# A nanobody against UPF0235 protein A2W26_06695

The target is the bacterial UPF0235 protein A2W26_06695.

Target sequence: MCVGVRVSPSSSRVEVRGPYGERLKVALSAPPEDNRANHQLEEVLAEWLDVGREQVGVQAGHASRDKVVAFTGIDQAELRTRLERLLRERQERTGAR

Starting nanobody, numbered sequentially along the chain: QVQLVESGGGLVQAGGSLRLSCAASGSISSNPVMGWYRQAPGKERELVAAIVFLGITLYADSVKGRFTISRDNAKNTVYLQMNSLKPEDTAVYYCNFRQYDDDDDDDDGIDYWGKGTPVTVSS

This is the structural model for those sequences.
């Protein structure tokens, strides 16, 4: 299963920023150079979605803010459920503002 | 600019149903994030439901299983089907429409809000 991701590298915070059109927006502290942002993205997505590091890989957009991340070895419905949980807290903040 | 028009609110007895609609017009992007929020008197506006990427739908715990969000892409319209209504669902319901500028790294999107449609659920 692939997920579109928009990355903000060199951020002061490492966090999910929320849905961003057809993509997940993620802030990372790593700079974009030498695949450091890509490695951090894979690591934090694995942690946030509770999957193994080998189950997450940047598949496209290695040099772009707009990336495609592939998830393997997890049921698609289960991944959707975990993404749902991850995003709900962020969208609740939109209402409070 | 985007204009949002909600409809379908009103007074209903507990256990009843309402269907809210929100039609968007104006300069609409190809993939906006759409949602419903509500605000009861003296409370903060809270998320009710949203449609995001990959067909993922989000619901507040208090409405899960009772409310269903859907959209009609051809009409730029989002709906909220509200079943098994309770007095605690009484609020003004707002449509939210978020659009993005891909050129801005710090852009979390621009939120457009409808004027709201009141829903009152009597016991």
């Amino acid at each position: 299963m692939c997920v579109g991701v928009r990355v903000s590298p060199s951020s002061s915070r490492v966090e999910v920023r929320g849905p961003y059109g057809e993509r997940l927006k993620v802030a990372l502290s790593a700079p974009p150079e030498d695949n450091r942002a890509n490695h951090q993205l894979e690591e934090v997505l694995a942690e946030w979605l509770d999957v193994g590091r080998e189950q997450v890989g940047v598949q496209a957009g290695h040099a772009s803010r707009d990336k495609v991340v592939a998830f393997t070895g997890i049921d698609q419905a289960e991944l959707r459920t975990r993404l749902e949980r991850l995003l709900r807290e962020r969208q609740e903040r939109t209402g409070a503002r | 600019q985007v204009q949002l028009v909600e409809s379908g609110g009103g007074l209903v007895q507990a256990g009843g149903s309402l269907r809210l609609s929100c039609a968007a017009s104006g300069s609409i992007s190809s993939n906006p994030v759409m949602g419903w929020y509500r605000q009861a008197p003296g409370k903060e506006r809270e998320l009710v439901a949203a449609i995001v990427f990959l067909g993922i739908t989000l619901y507040a715990d208090s409405v899960k299983g009772r409310f269903t969000i859907s959209r009609d892409n051809a009409k730029n319209t989002v709906y909220l089907q509200m079943n098994s209504l309770k007095p605690e669902d009484t609020a003004v319901y707002y449509c939210n429409f978020r659009q993005y500028d891909d050129d801005d790294d710090d852009d979390d999107g621009i939120d457009y809000w409808g004027k709201g449609t009141p829903v009152t659920v009597s016991s």

Every structure and outcome here comes from computer prediction, and none has been measured in an experiment.

## Round 1: Positions 57 and 108

The mutations T57->A in CDR2 and D108->T in CDR3 are predicted to be harmful, so the starting design remains the incumbent. Binder position 57 only grazes target E84 with either side chain. Binder D108, however, forms a salt bridge with target R17, while the neutral threonine finds no lasting partner. The lost charge pair is the likelier cause, though the mutations are not tested separately.

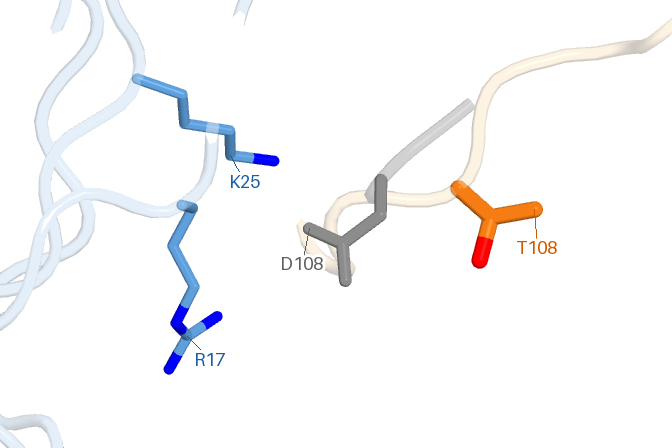
D108->T near target R17 and K25, with the old side chain in gray, the new one in orange and target residues in blue. In every panel, a dashed line is a polar contact in that particular model; a bond that most other predictions lack is treated as absent in the text.

## Round 2: Positions 52 and 100

Together, V52->R in CDR2 and Y100->W in CDR3 are predicted to be very harmful. In the incumbent, V52 rests against target P19, while Y100 hydrogen-bonds to the P19 backbone and lies against target Y20 and G21. The variant cannot be placed reliably on the target. A long, charged arginine may suit the nonpolar proline poorly, and tryptophan adds bulk while removing the tyrosine hydroxyl.

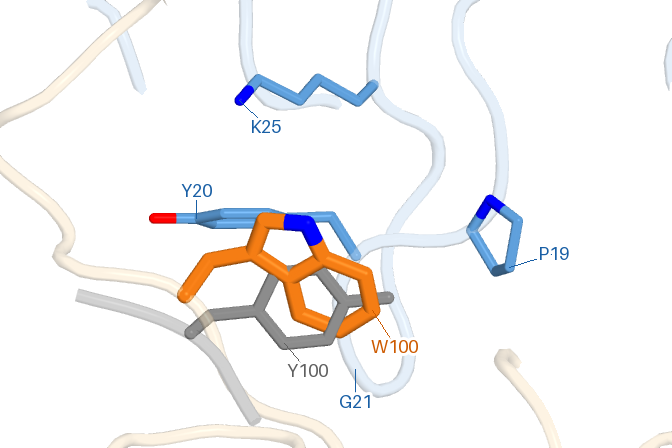
Y100->W beside target P19, Y20, G21 and K25.

## Round 3: Positions 57 and 105

T57->K with D105->Q is predicted to be harmless, and with no gain the incumbent stays. Lysine at binder position 57 makes no persistent contact. In CDR3, D105 gives up a salt bridge with target R65 and a backbone hydrogen bond to target K25, while glutamine makes a backbone hydrogen bond to target S8. This charge pair seems dispensable, perhaps because new bonds compensate.

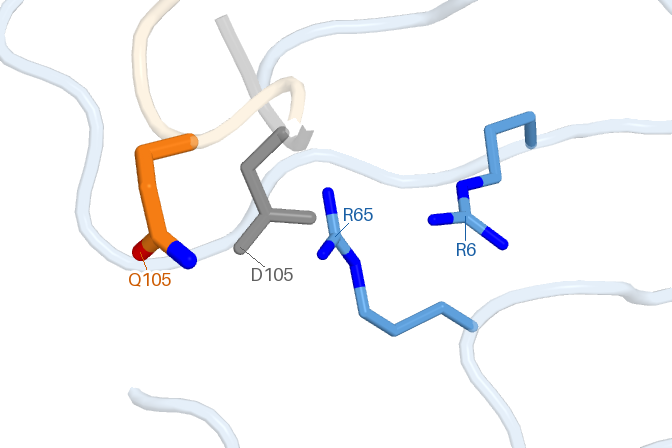
D105->Q with target R6 and R65.

## Round 4: Positions 105 and 108

The pair D105->S and D108->P is predicted to be harmful and is dropped. It removes the CDR3 aspartates that pair with target R65 and R17, and no dependable binding pose emerges. Since D105 was replaced without cost in round 3, suspicion falls on position 108, where proline also restricts the backbone, or on losing both charges at once.

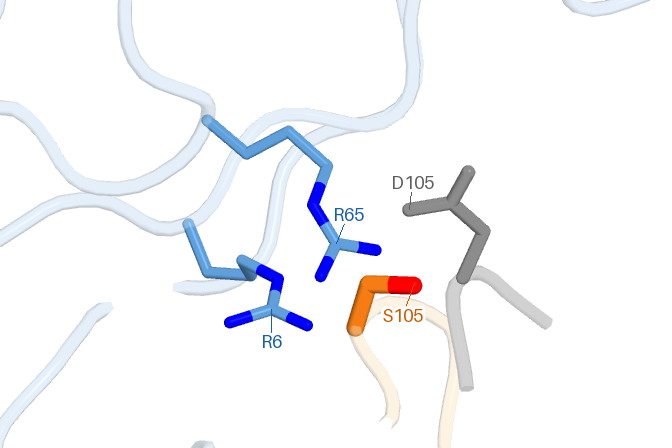
D105->S near target R6 and R65, with the variant laid onto the earlier design's pose.

## Round 5: Positions 53 and 102

F53->L in CDR2 and D102->P in CDR3 are predicted to be helpful, and this variant becomes the incumbent. Leucine keeps the phenylalanine's contacts with target P19, E22, R23 and L87, though not L24. Its binder neighbor L54 gains a backbone hydrogen bond to target E22.

Proline gives up the aspartate's hydrogen bonds to target R6, Y20 and R65, so direct contacts do not explain the gain. A smaller residue at 53 may settle more easily, or proline may stiffen CDR3 usefully.

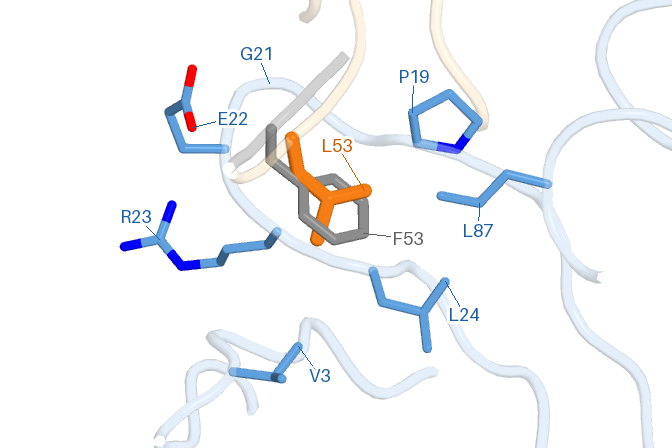
F53->L among target V3, P19, G21, E22, R23, L24 and L87.

## Round 6: Positions 53 and 54

Prediction marks the CDR2 mutations L53->Y and L54->F as harmful, and both leucines stay. Tyrosine still touches target E22 and L87 but loses P19 and R23. Phenylalanine only brushes E22, without the backbone hydrogen bonds that L54 makes to target E22 and R80. Two adjacent rings may be too bulky to sit between the target's loop and helix.

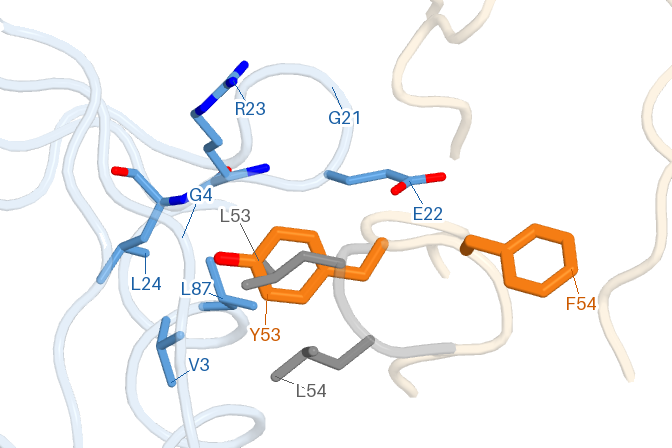
L53->Y and L54->F with target residues including G21, E22, R23, L24 and L87.

## Round 7: Positions 32 and 33

In CDR1, P32->Y and V33->I are predicted to be helpful, and both pass into the new incumbent. The proline has no regular target contact, and tyrosine only skims target G21 and E22. Isoleucine, one carbon larger than valine, keeps target P19 and reaches G21 too.

The binder shifts on the target. Its N31 now hydrogen-bonds to the backbone of target Y20 and E22, and its L53 reaches target L24, while framework Y37 lets go of target Q91 and T94. A closer fit around the target's G21 turn may explain the gain, but neither mutation can be credited alone.

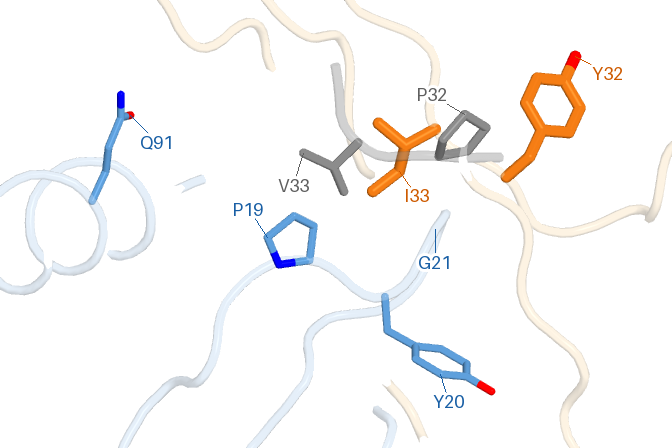
V33->I and P32->Y with target P19, Y20, G21 and Q91.

## Round 8: Positions 32 and 100

Combining Y32->K with Y100->H is predicted to be very harmful, and the variant is set aside. Lysine skims target G21 and E22 much as tyrosine does. The smaller histidine keeps target Y20 but loses G21, and binder N31 loses both its contact with G21 and its bond to the Y20 backbone. Glycine has no side chain, so a broad ring may be especially good at covering it.

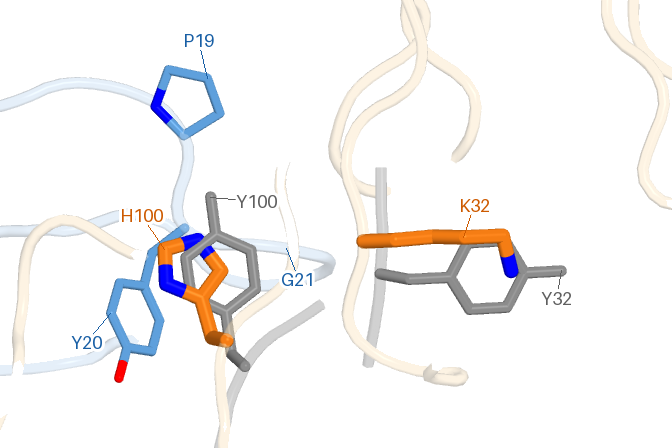
Y100->H and Y32->K near target P19, Y20 and G21.

## Round 9: Positions 54 and 56

L54->T and I56->E, both in CDR2, are predicted to be strongly harmful and leave no credible pose. In the incumbent, L54 lies against target M1, and I56 rests on R80, L83, E84 and L87 of the target helix. Threonine offers less nonpolar surface, while glutamate would bring a negative charge beside two leucines and the like-charged E84.

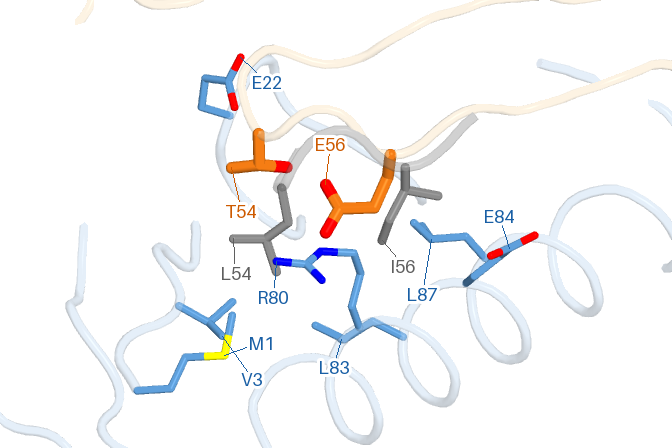
L54->T and I56->E near target M1, R80, L83, E84 and L87, with the variant laid onto the earlier design's pose.

## Round 10: Positions 53 and 59

The incumbent also holds against L53->N with Y59->F, a CDR2 pair predicted to be very harmful. Leucine spans target P19, E22, R23 and L24, whereas the polar asparagine touches only G21. Position 59 trades a faint contact with target Q91 for a backbone hydrogen bond to target R88. The binder moves, and its N31 loses the backbone bonds gained in round 7. Losing the nonpolar anchor at 53 plausibly drives this change.

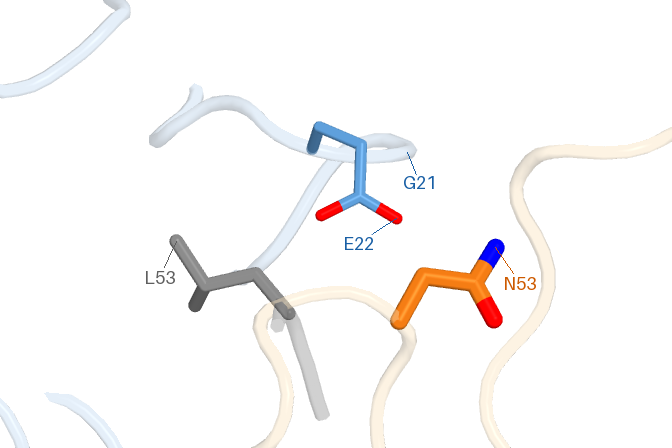
L53->N near target G21 and E22, with the old binder laid onto the new pose.

## Round 11: Positions 29 and 57

S29->L in CDR1 and T57->P in CDR2 are predicted to be harmless, but bring no advantage and are not kept. Binder position 29 has no lasting contact either way. Proline at 57 grazes target R80 as well as E84. Both positions appear peripheral, consistent with the tolerance of lysine at 57 in round 3.

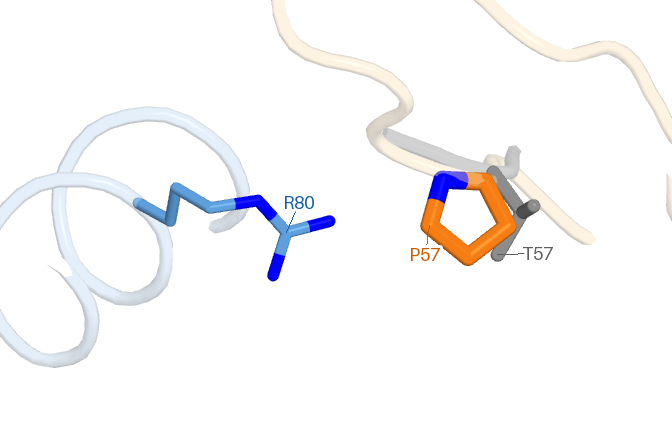
T57->P next to target R80.

## Round 12: Positions 100 and 107

Two CDR3 mutations, Y100->L and D107->E, are predicted to be severely harmful and are discarded. Leucine, like histidine earlier, retains target Y20 but loses G21. In the incumbent, D107 forms salt bridges with target R6 and R65, lies against Y20 and K25, and makes a backbone hydrogen bond to K25. Glutamate has the same charge yet only brushes K25, suggesting that length matters here. Binder N31 again loses its hold on the turn.

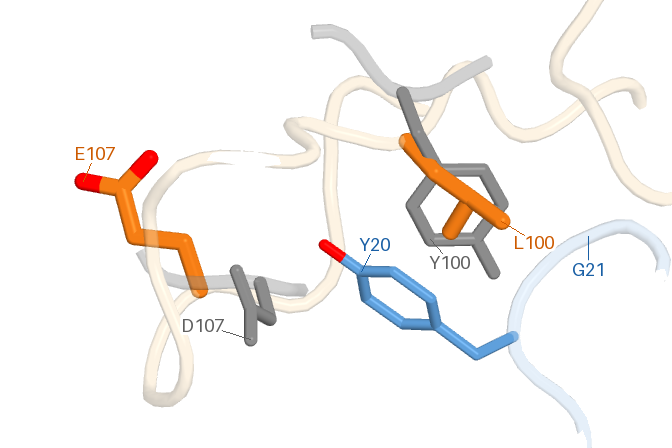
D107->E and Y100->L with target Y20 and G21, the old binder laid onto the new pose.

## Round 13: Positions 52 and 102

V52->L with P102->D is predicted to be very harmful, so the incumbent is unchanged. Binder V52 sits on target P19, and P102 by now makes a backbone hydrogen bond to target R6. The variant has no trustworthy pose. Aspartate at 102 allowed a pose in the starting design, which hints at crowding by leucine, although undoing the proline may also contribute.

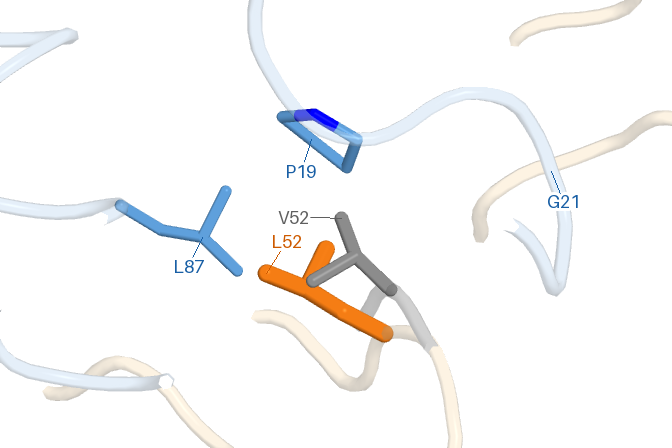
V52->L beside target P19, G21 and L87.

## Round 14: Positions 52 and 102

V52->I and P102->H are likewise predicted to be very harmful and go no further. Isoleucine keeps target P19 and adds L87, but binder I56 loses its own contact with L87. Histidine makes a backbone hydrogen bond to target Y20 in place of R6, and binder D107 no longer lies against R6. The larger residue at 52 may displace its neighbors, or CDR3 may rearrange without proline.

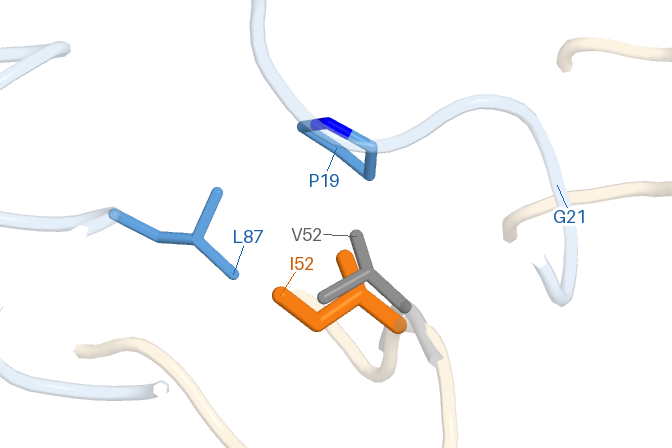
V52->I beside target P19, G21 and L87.

## Round 15: Positions 53 and 54

The mutations L53->I and L54->I are predicted to do great harm, and the incumbent stands. The leucines reach target P19, E22, R23, L24 and M1, whereas the isoleucine variant finds no convincing pose. Size and nonpolar character are preserved, so shape is the likely problem: isoleucine branches nearer the backbone and may distort CDR2.

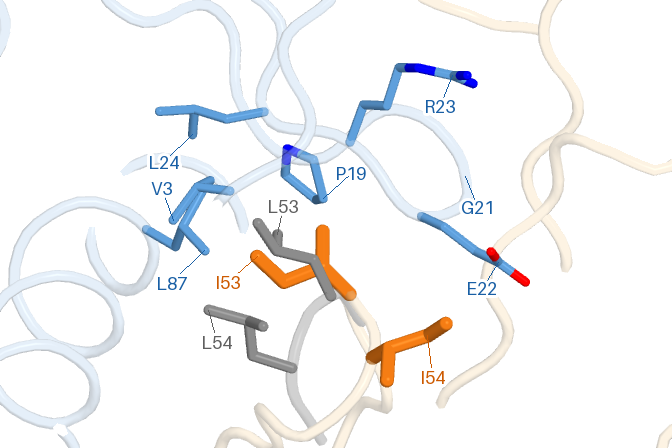
L53->I and L54->I among target residues including P19, E22, R23, L24 and L87.

## Round 16: Positions 32 and 111

Y32->T in CDR1 with D111->Q in CDR3 is predicted to be very harmful and is not adopted. Threonine loses the tyrosine's light touch on target G21 and E22. D111 has no regular partner in the incumbent, and glutamine only grazes target T94 and G95. The binder shifts, restoring the bond from its Y37 to target Q91 while its N31 releases the turn. Y32 may therefore support the pose more than its sparse contacts suggest.

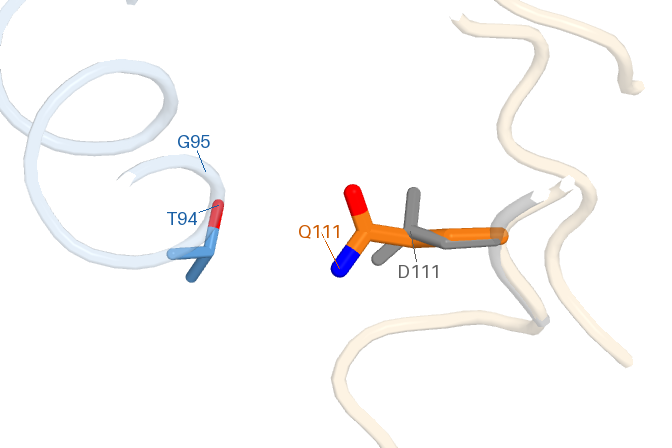
D111->Q near target T94 and G95, with the old binder laid onto the new pose.

## What the predictions favor

The best design comes from round 7 and carries P32->Y, V33->I, F53->L and D102->P. It is predicted to be far better than the start, with moderate confidence in the modelled interface.

Final sequence: QVQLVESGGGLVQAGGSLRLSCAASGSISSNYIMGWYRQAPGKERELVAAIVLLGITLYADSVKGRFTISRDNAKNTVYLQMNSLKPEDTAVYYCNFRQYDPDDDDDDGIDYWGKGTPVTVSS

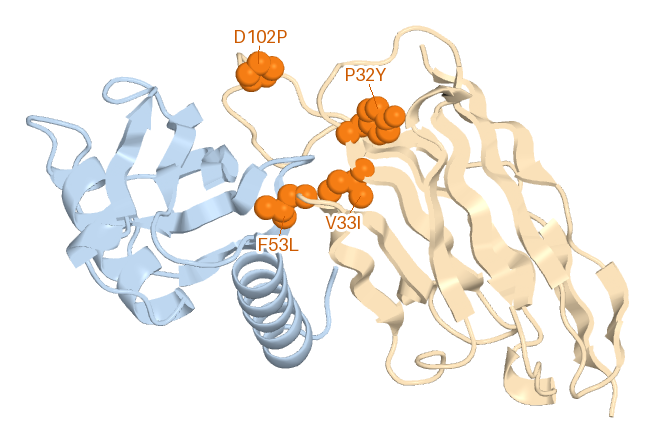
The whole final complex, with the target in pale blue, the binder in pale orange and side chains that differ from the start as orange spheres.

Because mutations come in pairs, preferences at single positions are inferences. The predictions favor a close fit around target P19 to E22. Binder N31 supplies hydrogen bonds to the target backbone, I33 and a compact V52 cover P19, and the ring of Y100 covers Y20 and G21. Tyrosine is also preferred at binder position 32.

In CDR2, the target favors nonpolar side chains of particular shape: leucines at 53 and 54, and isoleucine at 56 against the helix. In CDR3, it favors proline at 102 and a short acidic side chain at 107, facing target R6 and R65. Binder positions 29 and 57 appear permissive.

The changes to avoid are enlarging binder position 52, replacing Y32 or Y100, lengthening D107, and putting polar residues at 53, 54 or 56. Paired rings or paired isoleucines at 53 and 54 also fare poorly. Above all, the predictions disfavor giving up the hold on the target's G21 turn, even in exchange for new contacts elsewhere.